# Reading an antibody interface on a DUF2442 protein

A phenylalanine on a strand of the target, a bacterial DUF2442 domain-containing protein, meets both chains of the starting antibody Fv, with charged side chains nearby. All structures and outcomes here are a model's predictions, and none comes from an experiment.

Target: MLKVKKVQPNRNLTLNVELSDGRVGAFDMKPFVNKGVFVVLHDYDNFKKVRPFLSGVVWDNGADLSADTISCGLLSPNFKHSQDRVTKF

Starting Fv: VH: QVQLQQSGAELVRPGTSVKVSCKASGYTSASRHMEWIKQRPGQGLEWIGVISTSSGETNYNEKFRVKATLTADKSSSTAYMQLSSLTSDDSAVYFCARRLKFYWGQGTLVTVSA VL: DIVMTQAAPSVPVTPGESVSISCRSSKSYVDQNGDTQLFWFLQRPGQSPQVLIYRVSERDSGVPDRFSGSGSGTAFTLRISRVEAEDVGVYYCMQLHDSTYTFGSGTRLEIK

Folding the sequences together gives this model.
Amino acid sequence: MLKVKKVQPNRNLTLNVELSDGRVGAFDMKPFVNKGVFVVLHDYDNFKKVRPFLSGVVWDNGADLSADTISCGLLSPNFKHSQDRVTKF
Amino acid sequence: QVQLQQSGAELVRPGTSVKVSCKASGYTSASRHMEWIKQRPGQGLEWIGVISTSSGETNYNEKFRVKATLTADKSSSTAYMQLSSLTSDDSAVYFCARRLKFYWGQGTLVTVSA
Amino acid sequence: DIVMTQAAPSVPVTPGESVSISCRSSKSYVDQNGDTQLFWFLQRPGQSPQVLIYRVSERDSGVPDRFSGSGSGTAFTLRISRVEAEDVGVYYCMQLHDSTYTFGSGTRLEIK
């Protein structure tokens, strides 16, 4: 099952995400923060409190995104874990 | 305001199943988690599990993994809990609750009686 | 698994005085933000539980400032100053850890 292993919020309302399959990339929250339970996340003090939950992520007010949603929208994904040892110089 | 309305009291026989519901109103277009909690008469609170109403993903307290099945209908903003193979130990009030803002439903009394 | 222990099943108090209710977890847990997701609930007779404190020490909206939470690691305390008759009920701690909730056994506050 695909899971979010790590999530880091950014002030531009994006999330840096590491997935359980080794993908890393950014997820843009700007399309979401104008709707329903996500509206409070315009405030970075709320947005920064994101954490992994179930397979996805959750915020203090109960707003959540699934790993599948994040995976489908992940921008320019790369692979973090280096069994392949690929490093850009 | 978010409100959680639970289905009415159930009087059921041992060995049967019951399905209780929890309907959310106020922010019906938003994805939410729904928690389920058990309280036997005069006893404390036990967490049963959580369901994501958007994805259907669940996580259960291991004690309840066989006893309880959580489902949700996104179109009606309703979460369900089915209890199977009922015994007198299942007689309790069952609450639904929203995570973190702690809007609790009013509770559903389930009485298992021969 | 985390076990939450409230050692005192009941605590008597005289109106106007202060009381502390203790909660201990079997192990320490912090989320990726360094926060412990520790809650205190009050269940008044015949009612659903209501949140008082979240994240160890943060009062929920509308909760009087005579309720305060503290603690870290494995030991947590709810303090109620100037206790009123309306404070009667059962107080539960609860911790969220790895998508799992665990409630303490509850502490009944009784007016002498």
């Amino acid at each position: 099952m695909l899971k979010v292993k790590k999530v880091q919020p950014n002030r531009n309302l994006t999330l840096n995400v590491e997935l359980s399959d080794g993908r890393v990339g950014a997820f843009d929250m700007k399309p979401f923060v104008n709707k329903g339970v996500f509206v409070v996340l315009h405030d970075y003090d709320n947005f920064k409190k994101v954490r992994p939950f179930l397979s996805g992520v959750v915020w203090d007010n109960g707003a959540d995104l699934s790993a599948d949603t994040i995976s489908c929208g992940l921008l320019s994904p790369n692979f973090k874990h280096s069994q392949d040892r690929v490093t850009k110089f | 305001q978010v409100q959680l309305q639970q289905s009415g009291a159930e009087l059921v026989r041992p060995g049967t199943s019951v399905k209780v519901s929890c309907k959310a109103s106020g922010y019906t277009s938003a994805s939410r988690h729904m928690e389920w909690i058990k309280q036997r008469p005069g006893q404390g609170l036990e967490w049963i599990g959580v369901i994501s109403t958007s994805s259907g993903e669940t996580n259960y307290n291991e004690k309840f993994r066989v006893k309880a099945t959580l489902t949700a209908d996104k179109s009606s903003s309703t979460a369900y809990m089915q209890l199977s193979s009922l015994t007198s130990d299942d007689s309790a009030v069952y609450f639904c609750a929203r995570r973190l803002k702690f809007y609790w439903g009013q509770g559903t009394l389930v009485t298992v009686s021969a | 698994d985390i076990v939450m222990t409230q050692a005192a099943p009941s605590v008597p108090v005289t109106p106007g005085e202060s009381v502390s209710i203790s909660c201990r977890s079997s192990k320490s847990y912090v989320d990726q933000n360094g926060d412990t997701q520790l809650f205190w609930f009050l269940q008044r007779p015949g009612q659903s539980p209501q949140v008082l404190i979240y994240r160890v020490s943060e009062r929920d909206s509308g909760v009087p400032d005579r309720f305060s939470g503290s603690g870290s690691g494995t030991a947590f305390t709810l303090r109620i100053s100037r206790v009123e008759a309306e404070d009667v009920g059962v107080y539960y701690c609860m911790q969220l850890h790895d998508s799992t909730y665990t409630f303490g056994s509850g502490t009944r506050l009784e007016i002498k």

Binder residues are marked heavy or light, and numbering runs sequentially along each chain. Each step edits the parent sequence, meaning the best design so far, and is compared with it.

## Light CDR1 and the target backbone

Light Q32 hydrogen-bonds to the backbone of target V7 and V50 and rests against R51 and P52. What does light Q32→L do?

Prediction: The variant is a poorer predicted binder. Leucine keeps only the contact with target P52, and the hydrogen bond from heavy H33 to target D64 also disappears. The likely cost is losing an amide that can pair with backbone groups.

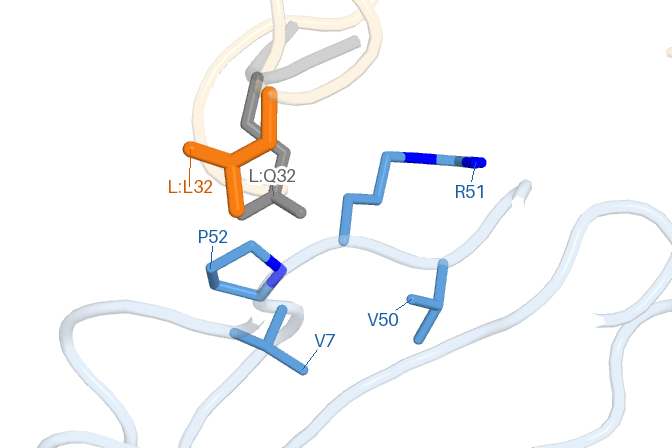
Light Q32→L is shown with the old side chain gray, the new one orange, and target V7, V50, R51 and P52 blue. Throughout, dashed lines are the polar contacts of just the one model drawn; a bond that most other predictions lack is treated as absent in the text.

## The heavy-chain loops

Heavy H33, in CDR1, lies against target F53, V58 and D64 and hydrogen-bonds to D64. How does heavy H33→R fare?

Prediction: It comes out behind. The complex cannot be placed reliably, so the new contacts are unknown. Arginine may be too long for the space the ring occupies.

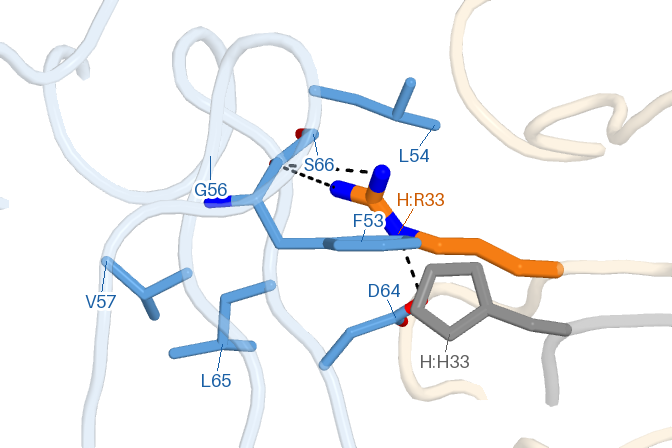
Heavy H33→R appears with target residues including F53, L54 and D64.

Heavy L100, in CDR3, touches target D60. What follows from heavy L100→H?

Prediction: The edit is tolerated, but the parent sequence stays. Histidine hydrogen-bonds to the backbone of target D60 and contacts N61 as well. The new bond may only repay the cost of taking polar groups out of water.

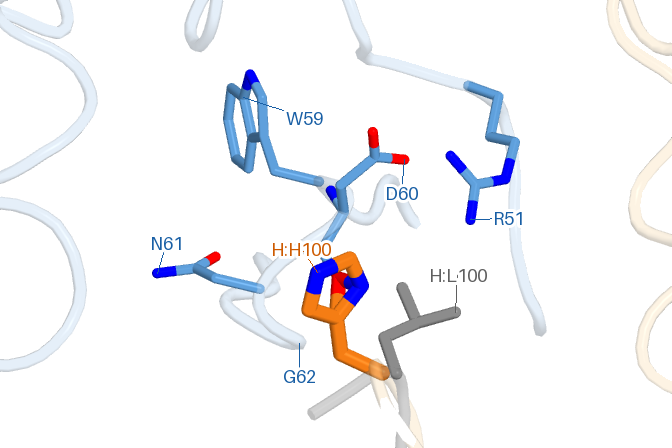
Heavy L100→H is drawn with target R51, W59, D60, N61 and G62.

Heavy S31, in CDR1, only grazes target G62. Does heavy S31→T matter?

Prediction: The two designs come out level, and serine stays. Threonine sits more fully against target G62, and light R55 gains contact with target K49, but these additions seem too minor to count.

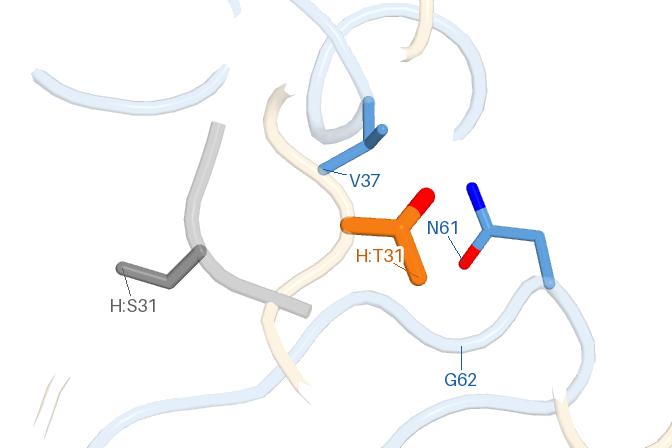
Heavy S31→T is shown near target V37, N61 and G62, with the old binder laid onto the new pose.

Next door, heavy A30 rests against target V37. What happens with heavy A30→K?

Prediction: Modelled binding is about the same, and the edit is not kept. Lysine only brushes target V37, which suggests that this contact contributes little.

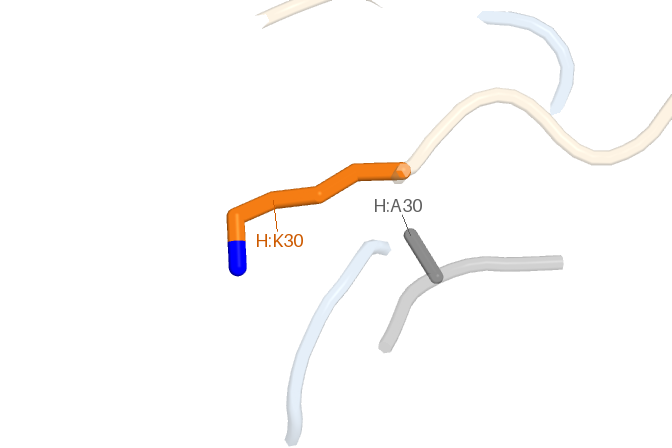
Heavy A30→K is shown with the old binder overlaid on the new pose and no target residue near enough to draw.

Heavy S31 still has just its faint contact with target G62. What about the charge brought by heavy S31→D?

Prediction: Aspartate is tolerated without displacing the parent sequence. It skims target N61 and G62, while light L96 settles against target F53. The new charge finds no partner on the target, which may be why it changes little.

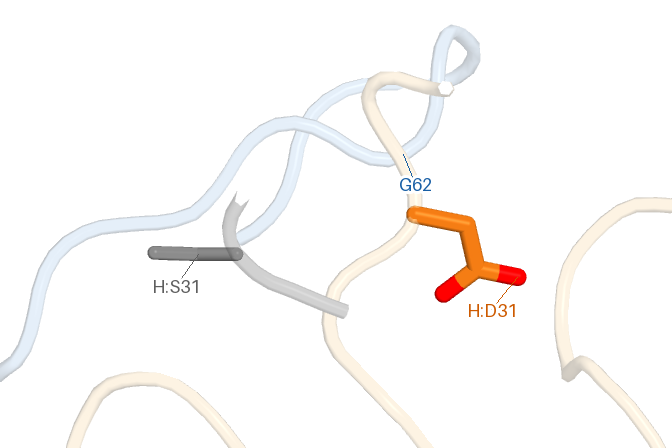
Heavy S31→D appears beside target G62, with the old binder superimposed on the new pose.

How does heavy S31→N, a neutral amide in place of that serine near target G62, compare?

Prediction: It comes out neither ahead nor behind and is set aside. Asparagine has no consistent target contact, and light Q32 loses its hydrogen bond to the backbone of target V50. With threonine, aspartate and asparagine all tolerated, this position looks peripheral.

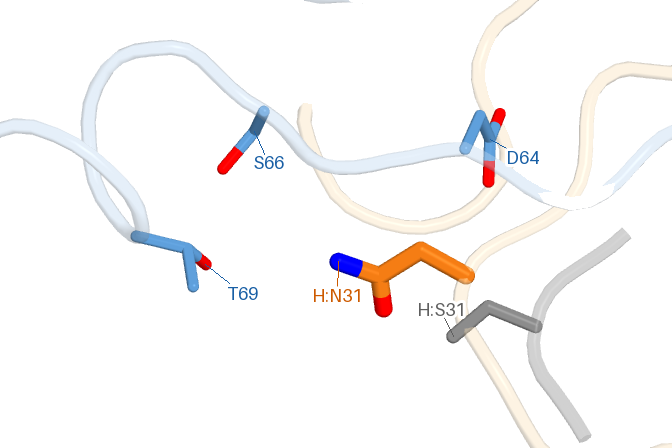
Heavy S31→N is drawn with target D64, S66 and T69.

Heavy S52, in CDR2, hydrogen-bonds to target D64. What is the effect of heavy S52→P?

Prediction: The edit is predicted to be damaging. No dependable arrangement of the complex emerges, so any reason is tentative. Proline cannot donate a hydrogen bond, and its ring may distort the loop.

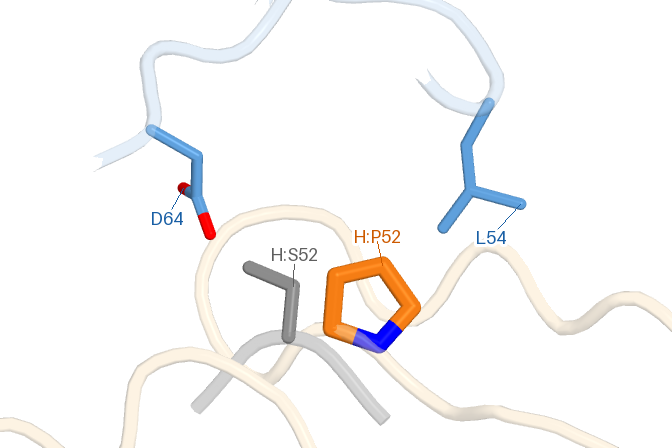
Heavy S52→P is shown with target L54 and D64.

## Light CDR3 and the target's R51 to L54 stretch

Light L96 makes only glancing contact with target R51 and F53. What does light L96→E bring?

Prediction: This is a far better predicted binder and becomes the parent sequence. Glutamate forms a salt bridge with target R51 and lies against F53. Elsewhere, heavy V50 gains contact with target L54, heavy R99 with target V58, and light Q37 with target R51. Pairing the arginine with an opposite charge probably helps seat both chains.

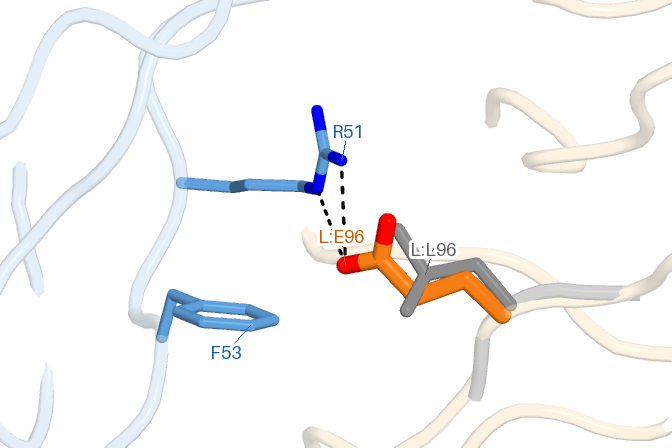
Light L96→E appears with target R51 and F53.

Light E96 now pairs with target R51 and touches F53. Where does light E96→W leave the design?

Prediction: It falls far behind. Tryptophan touches target R51, but the salt bridge and F53 contact are gone, and light S99 no longer rests against target L54. Since leucine also trails glutamate, charge appears to matter more here than hydrophobic bulk.

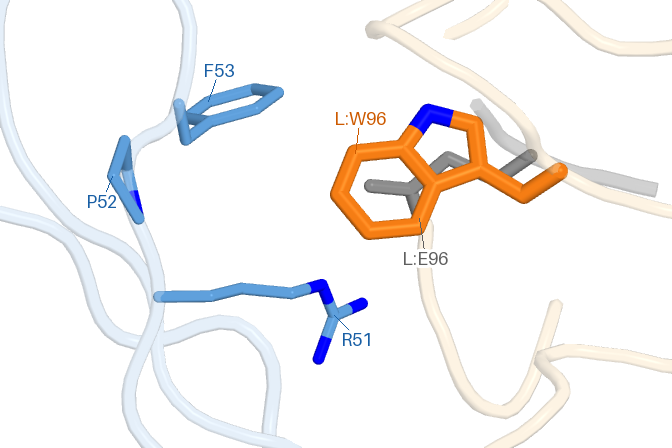
Light E96→W is drawn with target R51, P52 and F53.

Light S99 nestles against target F53 and L54 and hydrogen-bonds to the L54 backbone. How does light S99→K turn out?

Prediction: Lysine is predicted to be very damaging. It keeps the hydrogen bond and contact with target L54 but loses F53. A long, charged side chain probably fits poorly where serine tucks in beside the ring.

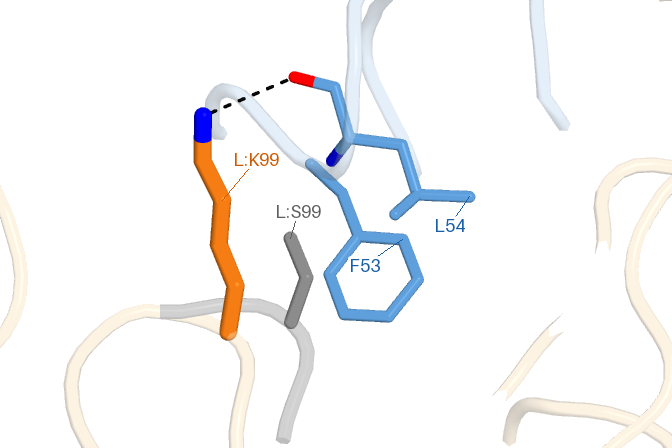
Light S99→K is shown beside target F53 and L54.

Light S99→N replaces the same serine, against target F53 and L54, with something shorter than lysine. What results?

Prediction: The variant is a poorer predicted binder, though less severely so than with lysine. Again the interactions with target L54 survive and the F53 contact goes. Both edits suggest that the backbone bond is not enough and that small size matters.

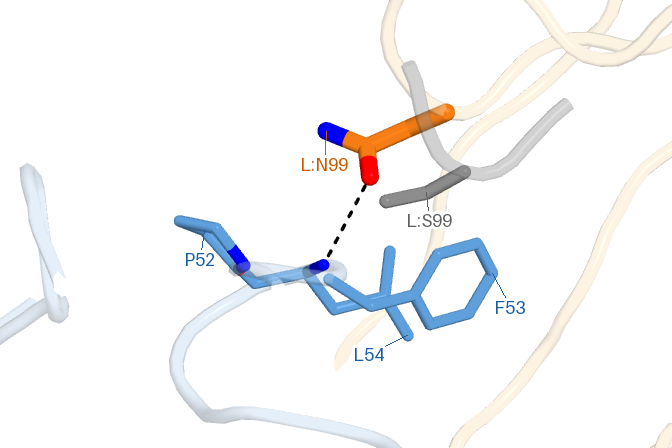
Light S99→N appears with target P52, F53 and L54.

## Heavy CDR2 near target L54

In the current parent sequence, heavy V50 leans on target L54. What comes of heavy V50→W?

Prediction: Tryptophan comes out behind. It reaches both target F53 and L54, but heavy H33 loses its close fit against target D64. The large ring may make its own contacts at a neighbour's expense.

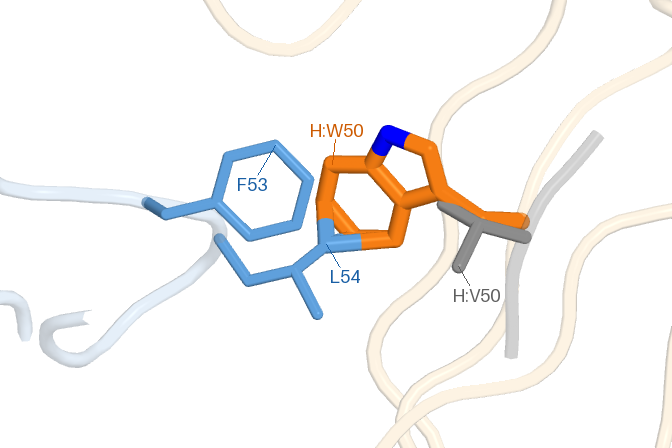
Heavy V50→W is drawn with target F53 and L54.

Heavy S52 by now only skims target L54 and no longer bonds to D64. How does heavy S52→H fare?

Prediction: The edit is predicted to be advantageous and is carried forward. Histidine hydrogen-bonds to target D64. It plausibly spans a gap that serine no longer bridges, while offering a donor that proline lacks.

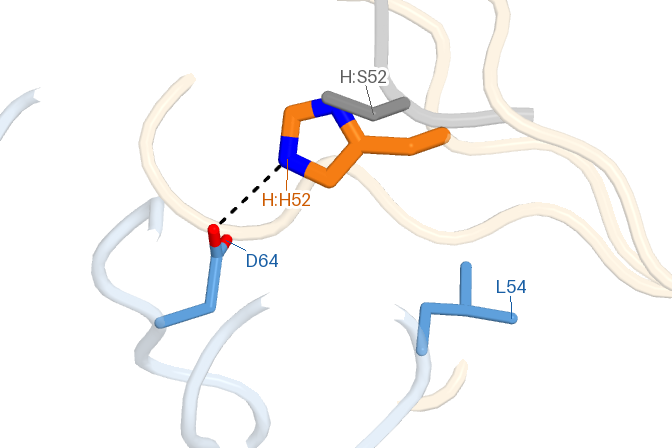
Heavy S52→H is shown with target L54 and D64.

## The light chain facing target D60 and F53

Light R55, in CDR2, forms a salt bridge with target D60 but also lies against the like-charged K49. What does light R55→Q do?

Prediction: A poorer predicted binder results. Glutamine scarcely reaches either residue, and light Y54 loses its contact with target D60. The salt bridge seems to be worth more than relief from the repulsion.

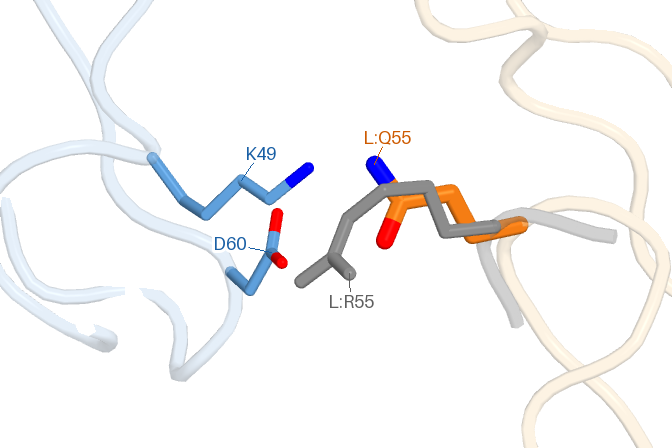
Light R55→Q appears with target K49 and D60.

Light Y101, in CDR3, has only marginal contact with target F53. What follows from light Y101→S?

Prediction: Serine comes out ahead and joins the parent sequence. It makes no consistent target contact. Heavy V50 loses contact with target L54, light D35 loses its salt bridge to target K49, and light R55 now sits near the like-charged target R51. These contacts do not explain the gain.

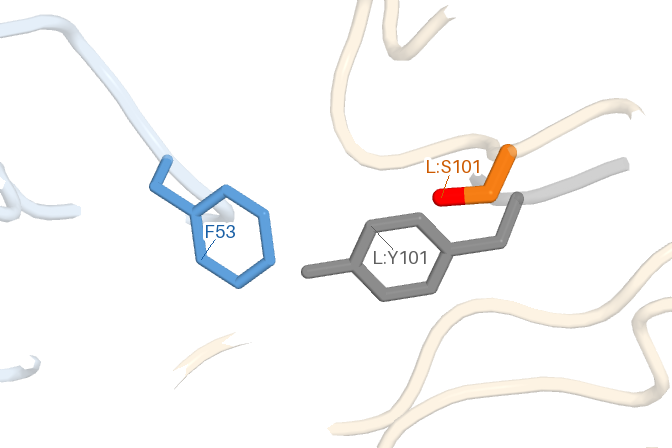
Light Y101→S is drawn beside target F53.

Light Y54, a framework residue, rests against target D60. How does light Y54→K compare?

Prediction: The edit is tolerated but not kept. Despite its positive charge, lysine finds no steady partner on the target. Light E58 gains a salt bridge to target K49 but also nears the like-charged D60, and light Q37 loses a hydrogen bond to target R51. These shifts may cancel.

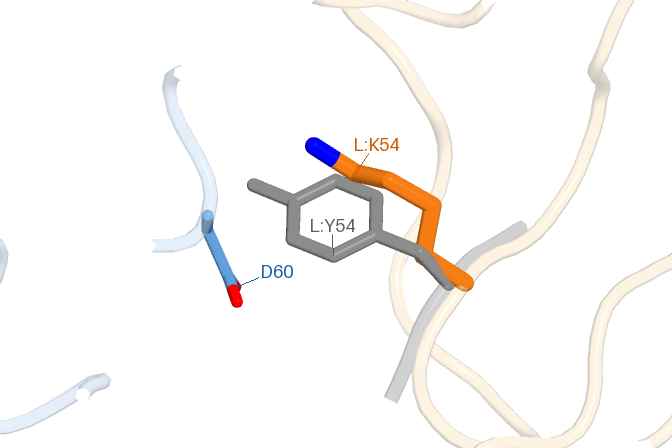
Light Y54→K is shown with target D60.

## The whole interface

The best design carries light L96→E + heavy S52→H + light Y101→S. It is a far better predicted binder than the starting Fv, and its interface is modelled with confidence.

Final Fv: VH: QVQLQQSGAELVRPGTSVKVSCKASGYTSASRHMEWIKQRPGQGLEWIGVIHTSSGETNYNEKFRVKATLTADKSSSTAYMQLSSLTSDDSAVYFCARRLKFYWGQGTLVTVSA VL: DIVMTQAAPSVPVTPGESVSISCRSSKSYVDQNGDTQLFWFLQRPGQSPQVLIYRVSERDSGVPDRFSGSGSGTAFTLRISRVEAEDVGVYYCMQEHDSTSTFGSGTRLEIK

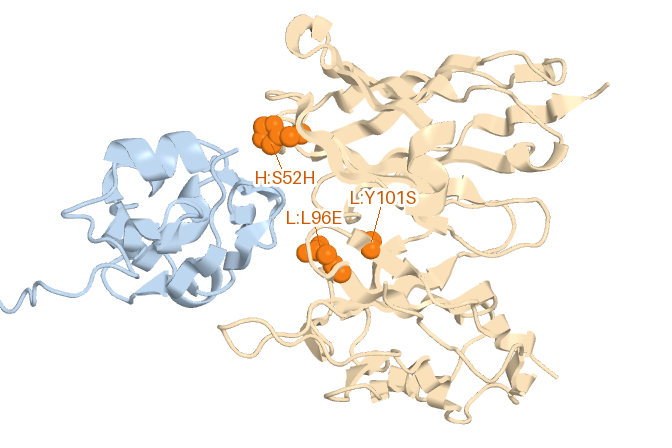
The final complex is shown with the target pale blue, the binder pale orange, and side chains that differ from the start as orange spheres.

The predictions favor a binder that surrounds target F53 and gives the nearby charges suitable partners. The clearest preference is for glutamate at light 96, opposite target R51. They also favor histidine at heavy 52 as a hydrogen-bond partner for target D64, and arginine at light 55 opposite target D60.

Around target F53, the preferred side chains are modest in size: serine at light 99, valine at heavy 50 and histidine at heavy 33. Serine is also favored over tyrosine at light 101, for unclear reasons. Glutamine is preferred to leucine at light 32, although its early backbone bonds are absent from the final model. Heavy 30, 31 and 100 and light 54 accept the edits tried without benefit.

The predictions argue against proline at heavy 52, against longer or bulkier side chains at heavy 33, heavy 50 and light 99, and against giving up the salt bridges to target R51 and D60.